# Fitting a helical minibinder to a wheat pentatricopeptide repeat protein

A binder that lies across a helical surface must cover exposed nonpolar side chains without stranding the polar groups among them. This pentatricopeptide repeat-containing protein from durum wheat (Triticum turgidum subsp. durum) posed that problem with a site where methionine, leucine and alanine sat beside amides and charged residues.

Target sequence: MSMLEMGRQVHAHSLKNITDKDAAMTNALLTMYSDCGCIDDAWRVFESNDIVDVISYNSMILALGQHAQPKEAAELFRQMKFSGLIPDEQTR

Starting binder, a 68-residue minibinder with two helices: SDKKRLKKLLRKLMRFARKSFRRRLKNFIKFLKKEGISPAEQKEIVASLYKTHMKVMSALQRKLKKAQ

Backbone model:
Amino acid sequence: MSMLEMGRQVHAHSLKNITDKDAAMTNALLTMYSDCGCIDDAWRVFESNDIVDVISYNSMILALGQHAQPKEAAELFRQMKFSGLIPDEQTR
Amino acid sequence: SDKKRLKKLLRKLMRFARKSFRRRLKNFIKFLKKEGISPAEQKEIVASLYKTHMKVMSALQRKLKKAQ
């Protein structure tokens, strides 16, 4: 089974079982989609979260960097900083 | 069972993420330098990514133990 096939099954599980969807699963999906060249799917995963936190941002930042979009990655990092996402703030 | 199969899939994805992190980070740093991102900002981004990587690995391990 390919990495993409494995990730798509985990992704489908997260859609069926929303309570199992968390930052670690989001990171795994973003890592897999980015490494497979599926950056649009990675964006879809990132944007599907109502709760955007540091883990989700950093997972997408590395995905963009891995997909040769370092300018976009740096811009997303700055957006995270300016939005006030830090460990001692509410992550909602 | 679906639970057992999901645990196996997550373990494989977790292993991939762990093994590939340094390669992915090294390539990202190379691209940041080419784009002219300052060394200070590069260090800030790298530190944040490393901290996130450690948190994610710990969270996945707890998730796999909980499923036992």

All structures and effects of mutation described here were inferred by computation, not measured. Each variant was built from the current lead, the best design up to that point, and compared with it. Mutations always refer to the binder.

## K12R and N27I

This variant was predicted to bind better and became the current lead. Arg12 lay against target Met6, as lysine had. Asn27 had made no steady contact, whereas Ile27 rested on target Gln66. The added packing may have outweighed contacts lost elsewhere, including binder Arg5's hydrogen bond to target Gln9, but neither mutation was tested alone.

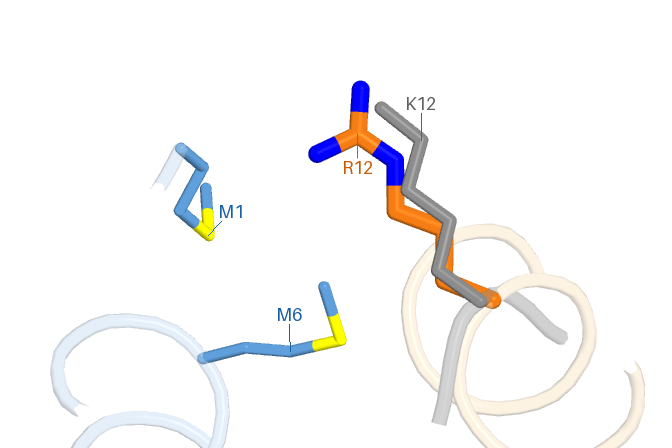
K12R near target Met1 and Met6, with the old side chain gray, the new one orange and target residues blue. Throughout, dashed lines are the polar contacts of just the one model drawn; the text counts only contacts that most of the models share.

## F28V and K55I

According to the structural model, this pair left binding about the same, and it was not kept. Val28 retained target Leu62 and Gly65 and reached Gln66, but gave up the ring's contacts with Ile61 and Ala73. Replacing Lys55 removed a positive charge near target Arg92. That relief, or new packing by binder Leu32, Ile37 and Leu49, may have offset the smaller side chain.

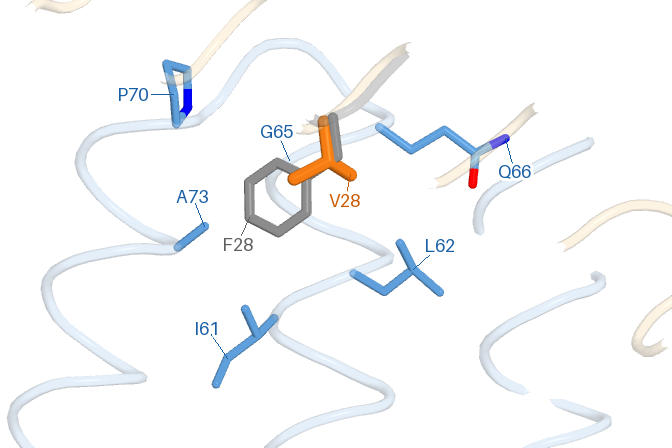
F28V among target Ile61, Leu62, Gly65, Gln66, Pro70 and Ala73.

## R23Y and L49I

These mutations were a predicted loss for binding. Arg23 had formed a salt bridge with target Asp35, while uncharged Tyr23 found no steady partner. Ile49 preserved leucine's contacts with target Asn58 and Leu62, making the missing salt bridge the likelier cause.

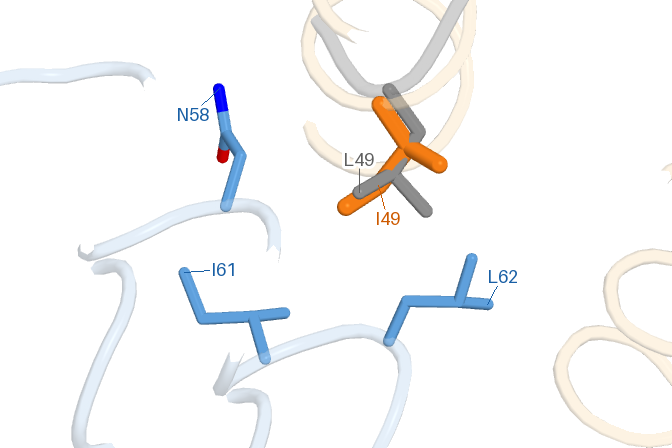
L49I beside target Asn58, Ile61 and Leu62.

## L13I

The L13I variant showed no clear predicted gain or loss, so leucine stayed. Isoleucine, which branches closer to the backbone, kept target Ala28 and Met32 but lost Met6 and Val10. Binder Arg24 also lost its hydrogen bond to target Thr31. The contacts do not explain why this cost so little.

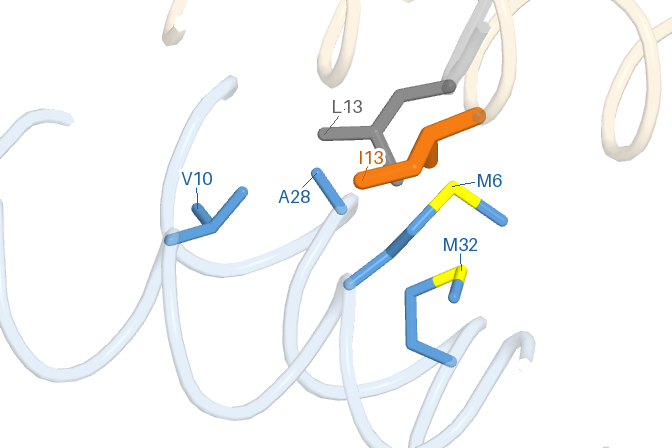
L13I facing target Met6, Val10, Ala28 and Met32.

## I27T and F28S

In the model, this pair decreased binding sharply. Ile27 had covered target Gln66, and Phe28 had spread across target Ile61, Leu62, Gly65 and Ala73. Their small, polar replacements only grazed the surface, and binder Phe21 lost target Leu62. Stripping nonpolar bulk from adjacent positions probably left this patch poorly covered.

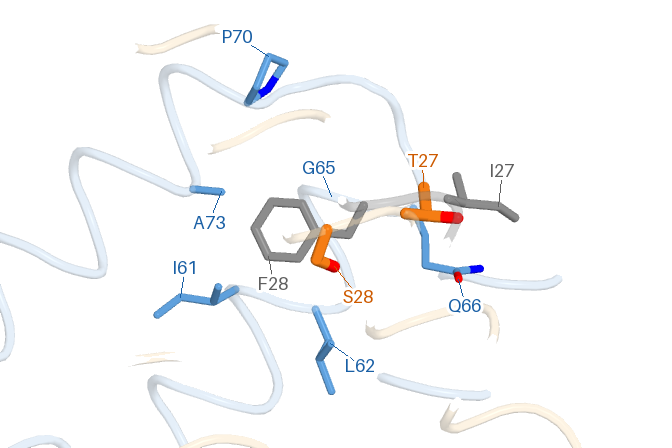
F28S and I27T opposite target Ile61, Leu62, Gly65, Gln66, Pro70 and Ala73.

## L13F and I45V

This combination was computed to weaken binding. Phe13 exchanged target Met6 and Val10 for Thr31, which binder Phe16 and Arg24 no longer contacted. Val45 still met target Phe77. The larger ring may have displaced its neighbors, although the shorter valine could also have contributed.

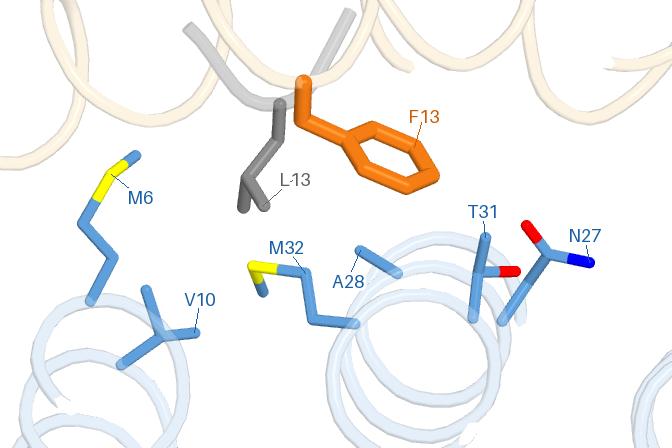
L13F with target Met6, Val10, Asn27, Ala28, Thr31 and Met32.

## E41F and A59M

This variant was expected to bind better and became the current lead. Glu41 had formed a salt bridge with target Arg78; Phe41 instead packed against both Arg78 and Phe77. An aromatic ring suits such neighbors because it can lie against another ring or along an arginine. Met59 made fuller contact with target Ala24, which alanine had scarcely reached. Either mutation, or both, could account for the gain.

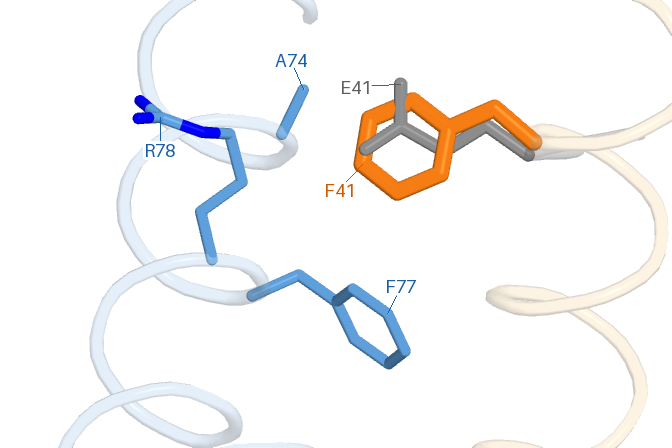
E41F beside target Ala74, Phe77 and Arg78.

## R23W and F41W

The model indicated that these tryptophans decreased binding. Trp23 gave up the salt bridge to target Asp35 and only brushed Gln66. Trp41 kept target Phe77 and Arg78 and added Lys81, while binder Glu35 lost its salt bridge to target Lys71. As with R23Y, a lost charge pair was a plausible cause.

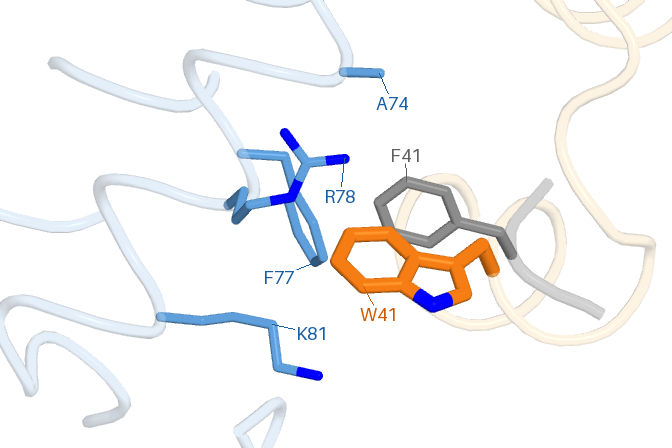
F41W against target Ala74, Phe77, Arg78 and Lys81.

## L13R and L25A

This pair was a large predicted loss. Arg13 gained a salt bridge to target Asp35 but abandoned Met3, Gly7 and Val10, and binder Phe16 lost target Met3 and Thr31. Position 25 hardly touched the target with either side chain. A charge in the nonpolar patch probably disrupted packing, though alanine might also have removed support within the binder.

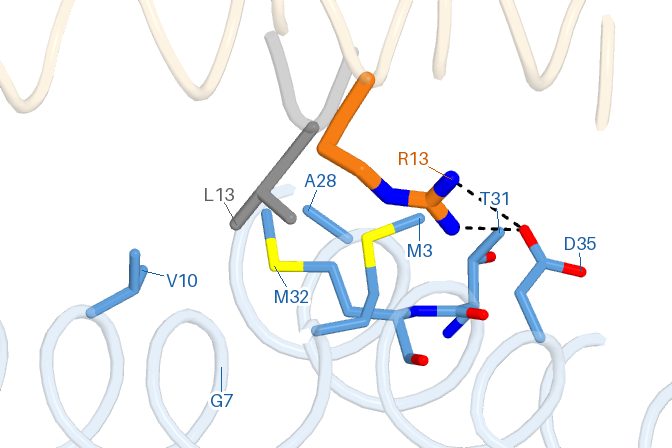
L13R among target Met3, Gly7, Val10, Ala28, Thr31, Met32 and Asp35.

## F28T and K55H

This variant was predicted to bind about as well as the current lead and was set aside. Thr28 kept only target Gly65 from the ring's contacts but hydrogen-bonded to the backbone of Gln66. His55 retained target Ile55 and added Gln90. As with F28V, binder Leu32 and Leu49 gained packing, which may have compensated.

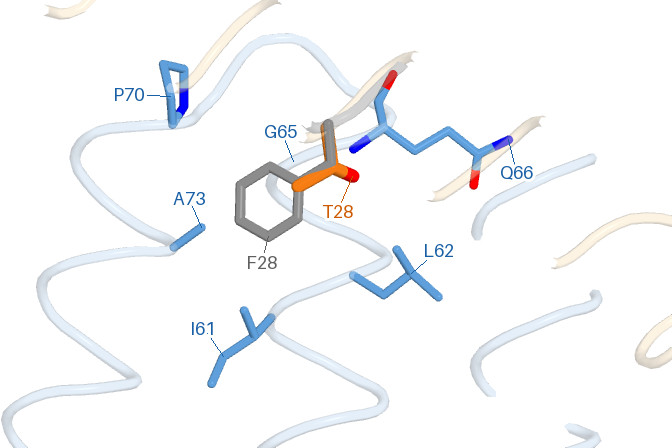
F28T near target Ile61, Leu62, Gly65, Gln66, Pro70 and Ala73.

## F21R

According to the model, F21R decreased binding. Phe21 had rested on target Leu62, whereas arginine made no steady contact. This single mutation suggested that the position needed a nonpolar surface, since leucine offers nothing to pair with a charge.

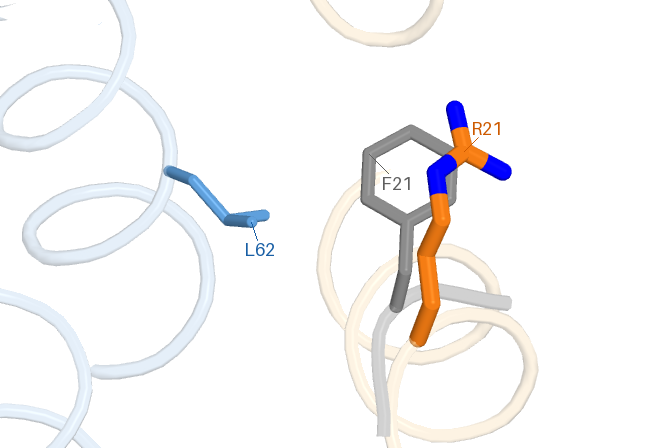
F21R opposite target Leu62.

## L9M and K55E

These mutations were a predicted gain, and the variant became the current lead. Met9 kept target Met6 and Gln9 but lost Met1, and Glu55 made less contact with target Ile55 than lysine had. Elsewhere, binder Thr52 gained target Val54, while binder Leu60 lost target Ala24. These contacts do not readily explain the improvement, although reversing the charge near target Arg92 may have helped.

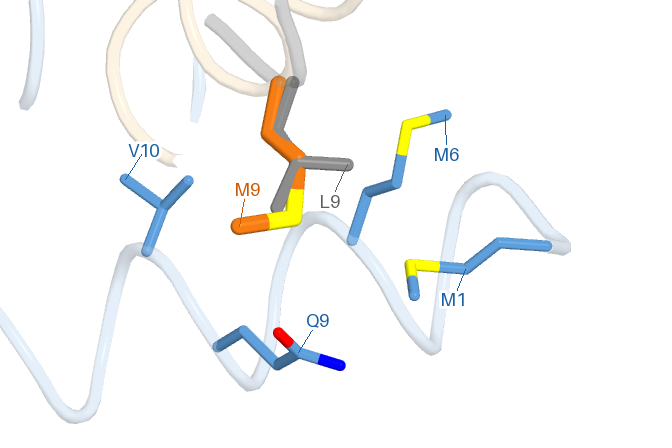
L9M alongside target Met1, Met6, Gln9 and Val10.

## M14L

The M14L variant was modelled as binding better and became the current lead. Methionine had contacted target Ala24; leucine reached both Ala24 and Ala28. Its compact, branched shape probably fitted this shallow surface more closely, a benefit that survived binder Leu49 losing target Leu62.

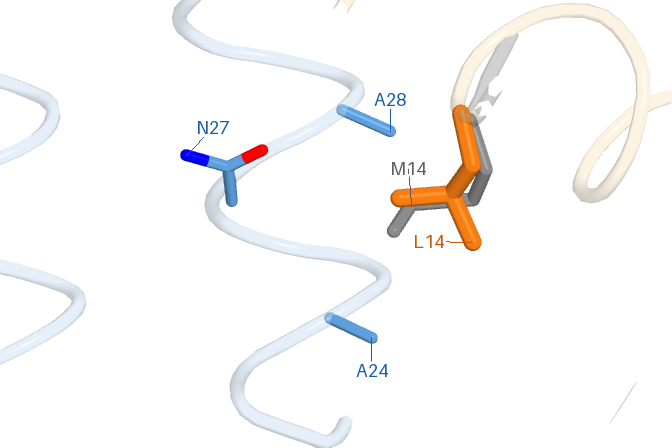
M14L over target Ala24, Asn27 and Ala28.

## F16K and L32H

In the prediction, this pair greatly decreased binding. Lys16 kept target Met3 but lost Thr31 and Asp35, forming no salt bridge with the aspartate. Binder Met9 and Leu13 also lost target Met6. His32 gained packing and a backbone hydrogen bond at target Pro70, which leucine had only skimmed. Loss of the ring therefore seemed the likelier cause, though it was not isolated.

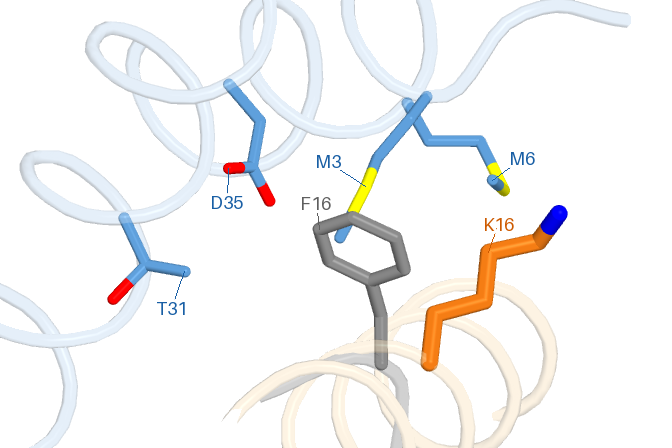
F16K near target Met3, Met6, Thr31 and Asp35.

## R12Y and F28T

This combination was a computed loss for binding. Tyr12 added target Met3 and Met32 to the Met6 contact, but binder Leu6 lost target Val10 and binder Leu10 lost target Met25. Thr28 again traded most of the ring's packing for a backbone hydrogen bond to target Gln66. Since F28T had been tolerated alongside K55H, either tyrosine or the changed context may have been responsible.

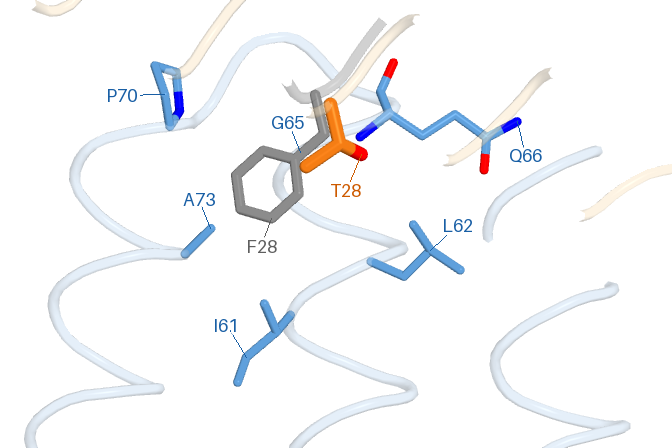
F28T facing target Ile61, Leu62, Gly65, Gln66, Pro70 and Ala73.

## L6K and L13I

This variant was predicted to bind worse and was dropped. Lys6 kept target His13 and formed a salt bridge with Asp20, but lost Val10. Ile13 shifted from target Met3, Met6 and Gly7 toward Met25 and Ala28. L13I alone had been neutral in an earlier lead, which pointed tentatively to L6K.

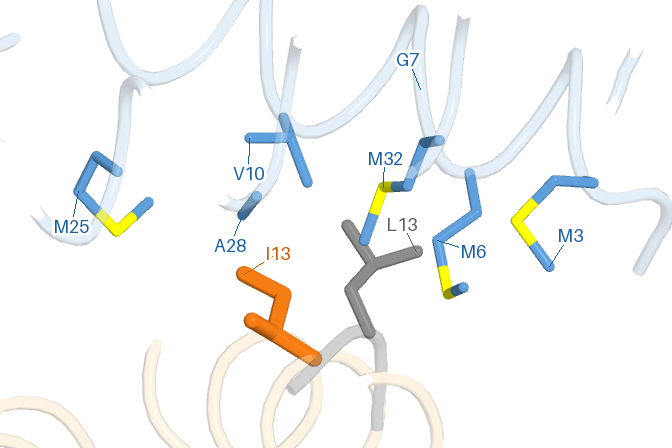
L13I among target Met3, Met6, Gly7, Val10, Met25, Ala28 and Met32.

## The resulting design

The best design was the M14L variant, which also carried L9M, K12R, N27I, E41F, K55E and A59M. It had a confidently modelled interface and was predicted to bind far better than the starting binder.

Final sequence: SDKKRLKKMLRRLLRFARKSFRRRLKIFIKFLKKEGISPAFQKEIVASLYKTHMEVMSMLQRKLKKAQ

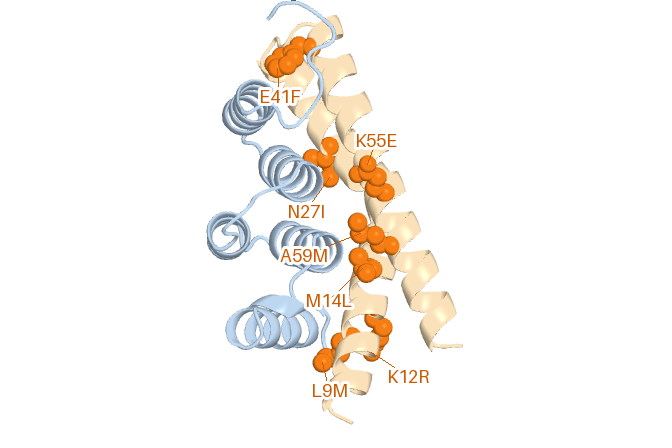
The final complex, with the target pale blue, the binder pale orange and side chains that differ from the start shown as orange spheres.

## What this target asks of a binder

The predictions favored nonpolar coverage along the first helix. Binder Leu6, Leu13 and Phe16 covered the patch around target Met3, Val10 and Met32, while Leu14 fitted target Ala24 and Ala28, and Phe21 covered target Leu62. Binder Ile27 and Phe28 lay around target Gly65 and Gln66. Position 28 tolerated valine or threonine when position 55 also changed, but no variant that shrank it improved.

On the second helix, the favored design placed Phe41 against target Phe77 and Arg78, Met59 on target Ala24 and glutamate at binder position 55, although each arrived with a second mutation. Binder Ser48 and Thr52 hydrogen-bonded to target Asn58 but were never varied. Among the salt bridges, the predictions supported keeping binder Arg23 paired with target Asp35.

Variants fared worse when they put positive charges at binder positions 6, 13, 16 or 21, aromatic rings at 12, 13 or 23, or small polar residues at both 27 and 28. Of these, only F21R was tested alone. Overall, the predictions favored closely fitting nonpolar side chains, and new salt bridges did not rescue variants that sacrificed that packing.